Researcher: The surface this binder covers is largely helical, with aromatic and aliphatic side chains bordered by charged ones. It belongs to a molecular chaperone from Cellvibrionaceae, possibly a single domain of it.

The target sequence: MENPFLTPLEQVLSAAGPWSEHQLLGILVEQGLLSADYGRDSLALFQAHFLVMNALYSLQQTAQNKGRQLEITALRVQWLPMVENSKSANEVELSDRSLSDYYLDFENFNGASQASVEDLLSSFWRRYIAQDDKQAALAVLDLEGSSDFAAIKKRYRQLAMEHHPDRGGDATQLSDINDAYETLKRCFHRTER

The starting minibinder, with 63 residues: MDEIEELIEKYARWRLAMIIFEFAIIFFLSGGDDDDDDQEEDEEIMEEIREEFKALKEEIEEQ

Folding the sequences together gives this model.
Amino acid sequence: MENPFLTPLEQVLSAAGPWSEHQLLGILVEQGLLSADYGRDSLALFQAHFLVMNALYSLQQTAQNKGRQLEITALRVQWLPMVENSKSANEVELSDRSLSDYYLDFENFNGASQASVEDLLSSFWRRYIAQDDKQAALAVLDLEGSSDFAAIKKRYRQLAMEHHPDRGGDATQLSDINDAYETLKRCFHRTER
Amino acid sequence: MDEIEELIEKYARWRLAMIIFEFAIIFFLSGGDDDDDDQEEDEEIMEEIREEFKALKEEIEEQ
Repeated sequence: MENPFLTPLEQVLSAAGPWSEHQLLGILVEQGLLSADYGRDSLALFQAHFLVMNALYSLQQTAQNKGRQLEITALRVQWLPMVENSKSANEVELSDRSLSDYYLDFENFNGASQASVEDLLSSFWRRYIAQDDKQAALAVLDLEGSSDFAAIKKRYRQLAMEHHPDRGGDATQLSDINDAYETLKRCFHRTER
Repeated sequence: MDEIEELIEKYARWRLAMIIFEFAIIFFLSGGDDDDDDQEEDEEIMEEIREEFKALKEEIEEQ
């Protein structure tokens, strides 16, 4: 299998970076390898994205054997010096390996449809919006965004006691505190009370 | 969310879409199991998303 973007992108990356994925796509359009209307719908955008990422991960895999590391993010694609015998060499992040496996597998390109791409995007937005709800709920409990659930439960019990009607608490504040805790239980996938 | 929508309208929805696809794939590959490790991973992923959106916003404003 040969990706037509592989050699052109290797040539572009030989020049100083960093490059964004958008810049790389623009270069491919200028070279006549990618249609100028690749943003016409979600499937076309995904297909352009996939072919660029496939080429980048292919280059990354080859370059690792030559002592070079290719940084790949949507905003930064550039060559980095090889990380010496560090923990990162022995602790390859599961997400990085999973991403490489995903993009190197053309079945994920061939199997994509407008519907499946839309489902992928909807899943992203649902998870992203749930994080916003999490941050708002943490603020009601006066907690930092990095709080673990043990800290959340402890803080909730403290606030529920302080605002309880038996101690003269405001019922609206207690309701807000309870609602925030219910939201955080869902965010942390907890069913405990 | 309003900030994300404004970026799409004002600058280039295609540039934002590339960030979203990358993280949508990360979320897709991380889904399936619900445990405490998944929660910690989601928080780390969300921080990366926020940093990339912030970087994109700064890049657009410099133009």

How do they fit together?

Modeller: All structures and binding outcomes here are computed predictions, not measurements. The binder's first helix lays Phe21 against target Leu45, Phe46, His49, Val117 and Leu121, and Ile25 against target Leu99, Tyr102, Tyr103 and Leu120. Its second helix covers target Phe124 and Tyr128.

Researcher: What happens with Arg15→Ala, Ala24→Ser and Leu29→Trp, in the binder's first helix?

Modeller: The predicted effect is negative. The original residues touch target His22, Leu120 and Tyr102, respectively, among others. The mutant cannot be placed reliably, so a buried serine hydroxyl or an oversized tryptophan is only a possible cause.

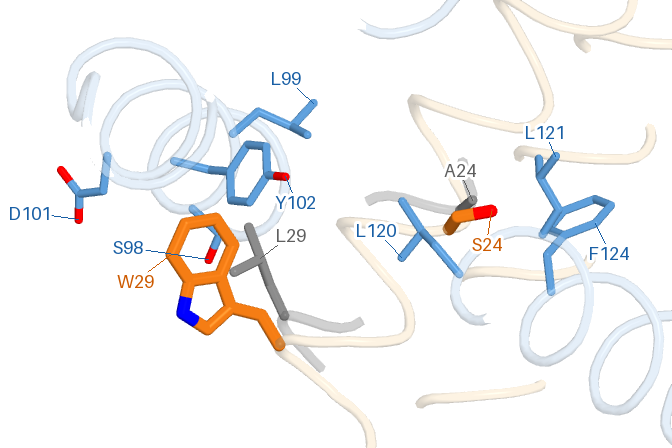
Leu29→Trp and Ala24→Ser near target Leu99, Tyr102, Leu120 and Phe124, with old side chains gray, new ones orange and target residues blue. These views use one predicted model apiece and draw its polar contacts as dashes; only those that persist from model to model count as bonds in the text.

Researcher: And Arg15→Lys, Ala17→Ile and Ile25→Phe?

Modeller: A large predicted loss, with no dependable binding arrangement. Phenylalanine may be too bulky for the place binder Ile25 fills between target Leu99 and Leu120, though the other changes could contribute.

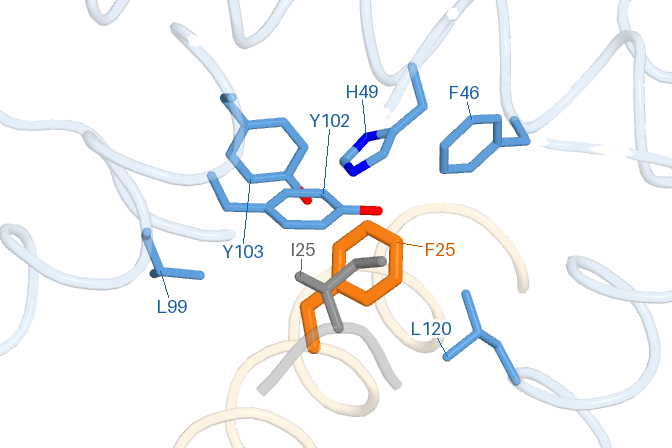
Ile25→Phe among target Leu99, Tyr102, Tyr103 and Leu120.

Researcher: What about Asp42→Glu and Leu56→Glu, in the second helix?

Modeller: That pair gives a predicted loss. Binder Asp42 starts in a salt bridge with target Arg127, while binder Leu56 grazes target Leu75. The mutant's placement is too uncertain to show what goes amiss.

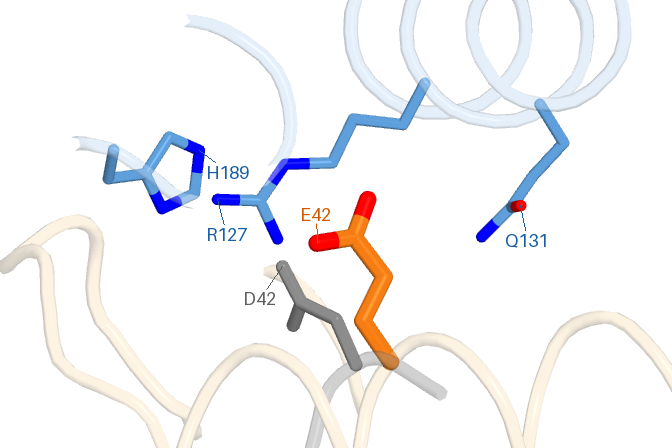
Asp42→Glu beside target Arg127, Gln131 and His189.

Researcher: How do Arg15→Ile, Ile20→Gly and Phe21→Val fare?

Modeller: The predicted effect is strongly negative. Binder Ile20 normally rests on target Phe124 and Trp125, next to the patch under binder Phe21. Shrinking both probably removes much hydrophobic packing, and glycine can loosen a helix, but there is no trustworthy structure to confirm it.

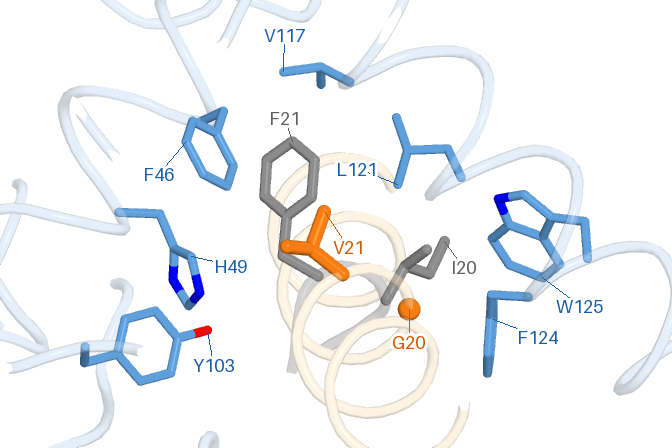
Phe21→Val and Ile20→Gly with target Phe46, His49, Leu121, Phe124 and Trp125.

Researcher: And Ala17→Gln, in the first helix?

Modeller: A predicted gain, and this mutant replaces the starting design as the baseline. Alanine reaches only target Leu45. Glutamine keeps that contact, extends to target Leu121 and hydrogen-bonds to target Ser42. Its length and polar tip seem to outweigh some packing lost by binder Met18 and Phe28.

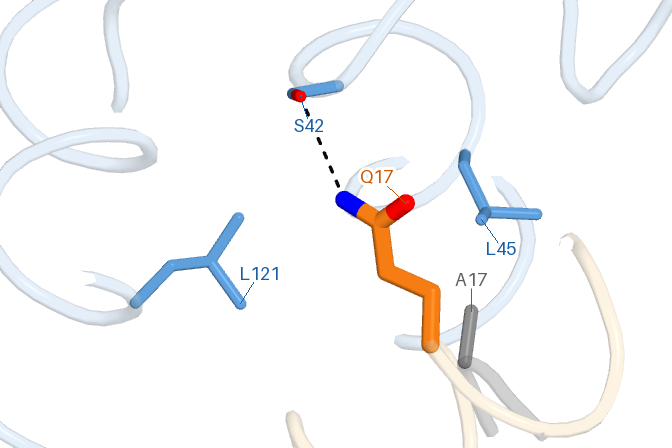
Ala17→Gln with target Ser42, Leu45 and Leu121.

Researcher: On that baseline, what do Phe27→Glu, Asp42→Gln and Phe53→Leu do?

Modeller: They bring a large predicted loss. Binder Glu27 forms a salt bridge with target Arg127 but gives up the ring's contact with target Phe124. Binder Gln42 merely touches that arginine, and binder Leu53 still meets target Tyr128. Relocating the salt bridge apparently cannot make up for reduced aromatic packing.

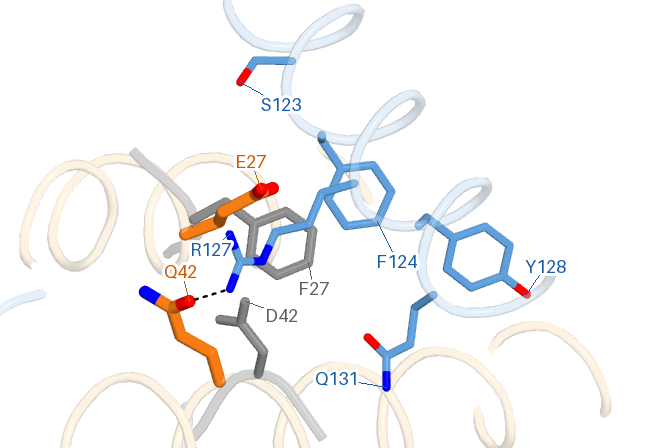
Phe27→Glu and Asp42→Gln near target Phe124, Arg127, Tyr128 and Gln131.

Researcher: What about Phe27→Leu with Gln39→Asp?

Modeller: The effect is predicted to be negative. Leucine retains the contacts with target Phe124 and Arg127, but binder position 39, in the second helix, loses its hydrogen bond to the backbone of target Cys187. Binder Gln17 and Ser30 also lose hydrogen bonds. Neither change can be blamed alone.

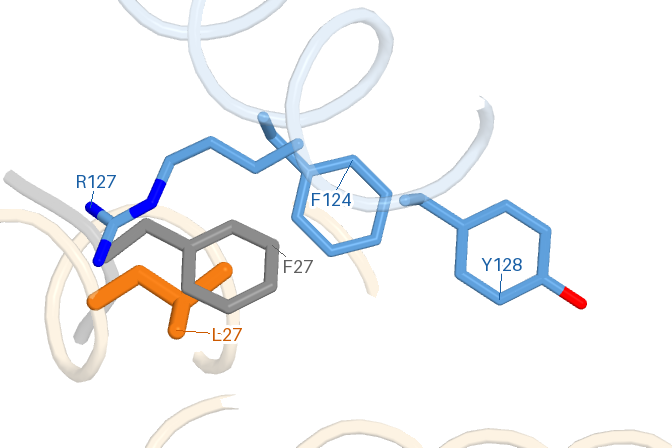
Phe27→Leu beside target Phe124, Arg127 and Tyr128.

Researcher: And Trp14→Asp, Phe21→Tyr and Ile49→Leu?

Modeller: Together they give a predicted loss. Binder Trp14 lies across the target loop from Asp37 to Gly39 and hydrogen-bonds to its backbone, whereas aspartate hardly reaches it. Binder Tyr21 and Leu49 keep the old packing, and the tyrosine adds a bond to the backbone of target Ser42, so the missing tryptophan is the likeliest cause.

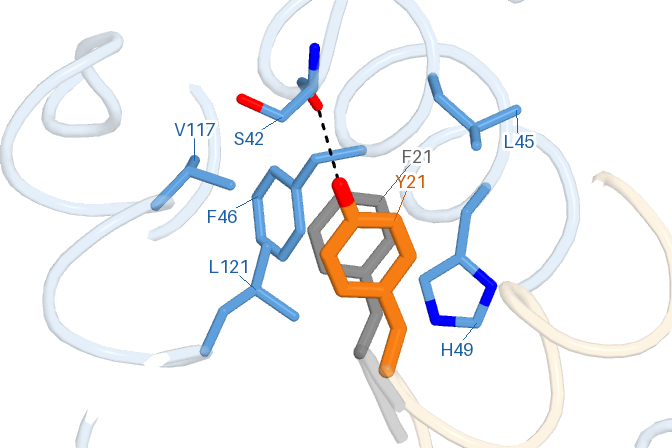
Phe21→Tyr among target Ser42, Leu45, Phe46, His49, Val117 and Leu121.

Researcher: What does Ile49→Met do alone?

Modeller: Its predicted effect is negative. Both side chains reach from the second helix to target Phe124 and Tyr128, so the local contacts don't explain it. Farther away, binder Trp14 loses part of its hold on the target loop, which may reflect a shifted fit.

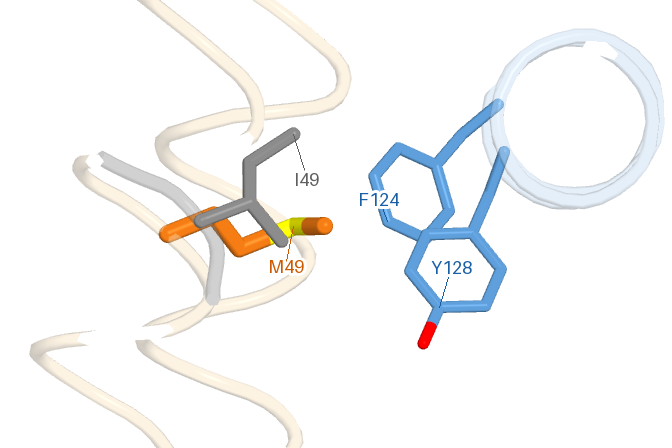
Ile49→Met against target Phe124 and Tyr128.

Researcher: How about Phe27→Leu, Leu29→Gln and Arg50→Leu?

Modeller: Predicted binding is about the same, so the baseline stays. Binder Leu50 settles against target Phe124, Arg127, Tyr128 and Gln131, where arginine only skims the surface. That may offset contacts lost between binder position 27 and target Arg127, and between binder position 29 and target Ser98 and Leu99.

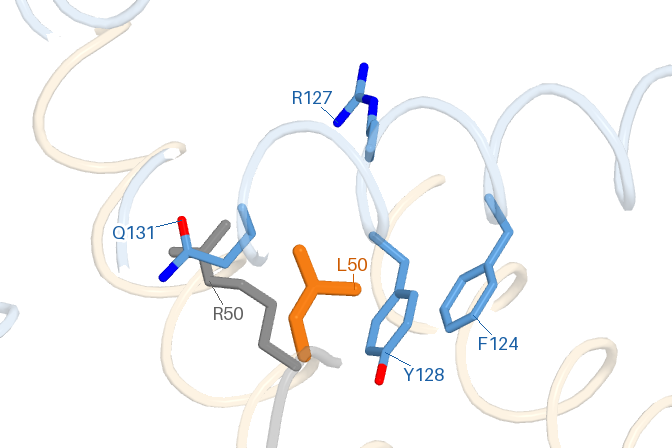
Arg50→Leu with target Phe124, Arg127, Tyr128 and Gln131, the old binder superimposed on the new pose.

Researcher: And Glu44→Leu, in the second helix?

Modeller: The predicted effect is neutral, and the change is not kept. Neither side chain makes lasting contact with the target.

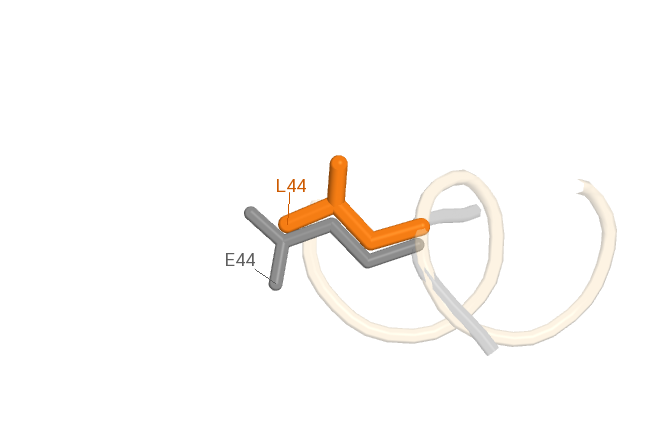
Glu44→Leu, with no target residue near enough to draw.

Researcher: What about Gln39→Asn?

Modeller: No real difference is predicted, and glutamine stays. The shorter amide loses the hydrogen bond to the backbone of target Cys187, which suggests that this bond matters little.

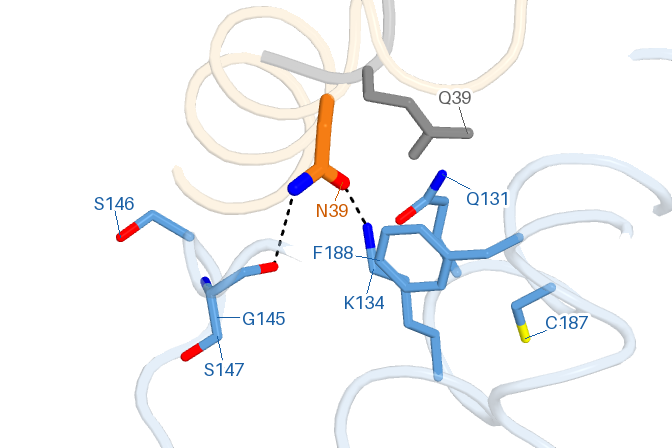
Gln39→Asn near target Lys134, Cys187 and Phe188.

Researcher: What follows from Glu22→Asp, Gln39→Asp and Glu43→Asn?

Modeller: A predicted gain, and all three enter the baseline. In the first helix, binder Asp22 trades a bond to the backbone of target Ala74 for hydrogen bonds to target His49 and Tyr103, plus contact with target Leu99. Binder Asn43 swaps a salt bridge with target Lys134 for a bond to the backbone of target Gly145, while binder Asp39 makes only glancing contact. The shorter acid at 22 plausibly fits its polar partners better, but its contribution is not isolated.

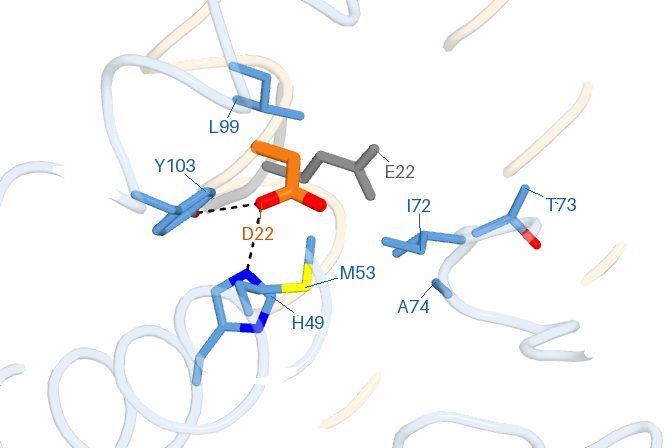
Glu22→Asp with target His49, Ala74, Leu99 and Tyr103.

Researcher: And Met18→Pro with Asp42→Ile?

Modeller: That mutant shows a predicted loss. Binder Pro18 keeps methionine's contacts with target Leu45 and His49 but loses target Glu21 and Leu25, and binder Ile42 cannot form the salt bridge to target Arg127. Proline may also distort the first helix, since binder Tyr11 and Trp14 lose contacts too.

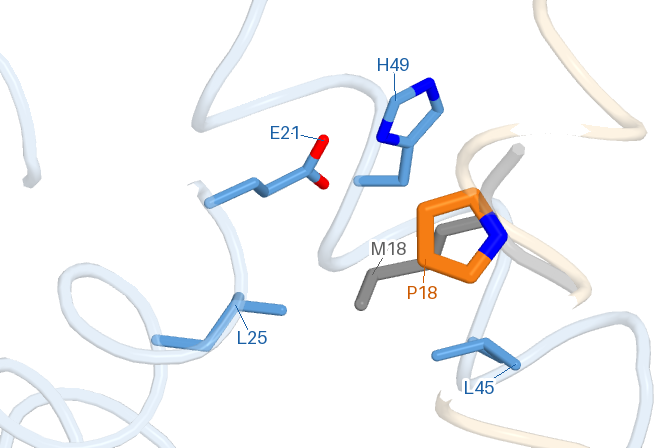
Met18→Pro beside target Glu21, Leu25, Leu45 and His49.

Researcher: What about Met18→Pro with Asp22→Asn?

Modeller: The predicted loss is large. Proline now rests only on target Glu21. Binder Asn22 still hydrogen-bonds to target His49 and Tyr103, but lacks the charge and the contact with target Leu99. That may compound the disruption from proline.

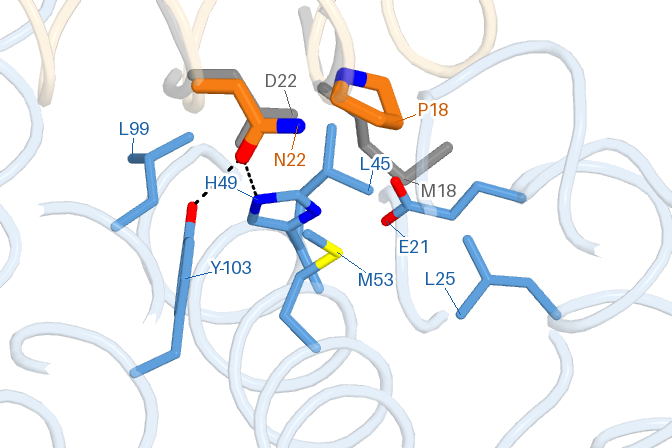
Asp22→Asn and Met18→Pro with target Glu21, His49, Leu99 and Tyr103.

Researcher: How do Glu5→Gln, Phe23→Tyr and Leu56→Val fare?

Modeller: Their predicted effect is negative. Binder position 5 stays off the interface, binder Tyr23 meets target Phe124 as phenylalanine does, and binder Val56 loses a faint touch on target Leu75. These contacts offer no clear explanation.

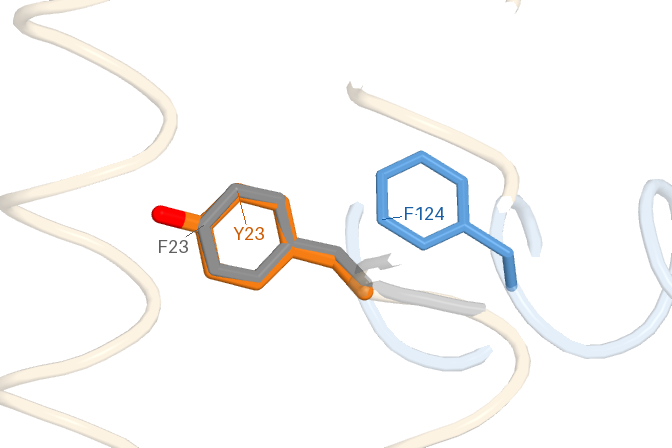
Phe23→Tyr beside target Phe124.

Researcher: And Asp42→Ile with Arg50→Lys?

Modeller: The predicted effect is positive, and both join the baseline. Binder Arg50 by now has a salt bridge with target Asp132. Lysine keeps it, adding packing against target Tyr128 and a hydrogen bond to target Gln135. Binder Ile42 exchanges the salt bridge with target Arg127 for contact with target Gln131. The new contacts seem to repay that sacrifice, though neither change can take sole credit.

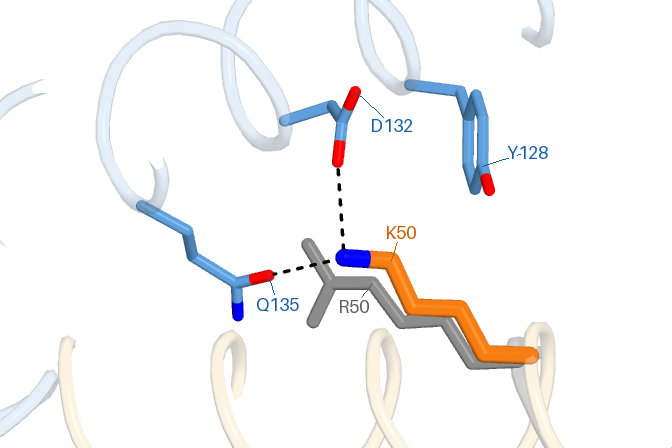
Arg50→Lys with target Tyr128, Asp132 and Gln135.

Researcher: Which design is best overall?

Modeller: That baseline, with a large predicted gain over the start. It carries Ala17→Gln, Glu22→Asp, Gln39→Asp, Asp42→Ile, Glu43→Asn and Arg50→Lys, and its interface is modelled with confidence.

Its sequence: MDEIEELIEKYARWRLQMIIFDFAIIFFLSGGDDDDDDDEEINEIMEEIKEEFKALKEEIEEQ

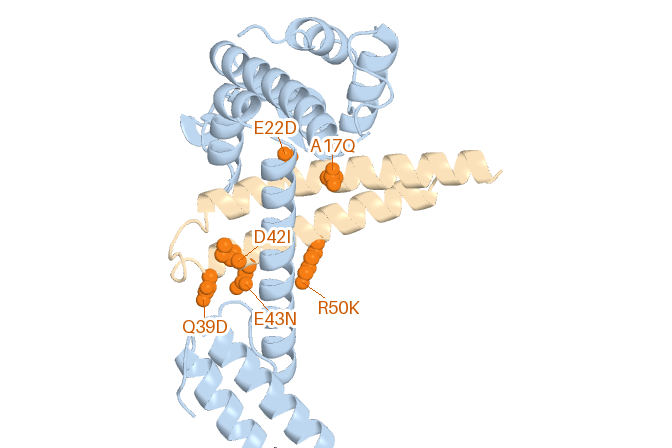
The whole final complex, with the target pale blue, the binder pale orange and side chains that differ from the start as orange spheres.

Researcher: So what does this target want from a binder?

Modeller: The predictions favor an unbroken first helix with a broad hydrophobic face. Binder Trp14 covers the loop around target Tyr38, binder Met18 and Phe21 cover target Leu45 and His49, and binder Ile25 sits between target Leu99 and Leu120. Binder Ile20, Phe27, Ile49 and Phe53 gather around target Phe124.

Around that face, they favor polar side chains of suitable reach. Binder Gln17 spans target Leu45 and Leu121, although its bond to target Ser42 does not persist. A short acid at binder 22 meets target His49 and Tyr103, and binder Lys50 meets target Asp132 and Gln135. Binder Asn43 bonds to target Gly145, and binder Asp39 ends up paired with target Lys134. The salt bridge from binder 42 appears dispensable.

They disfavor methionine at binder 49 and, on evidence from combined changes only, proline at 18, small residues at 14, 20 and 21, extra bulk at 25 and an acid at 27.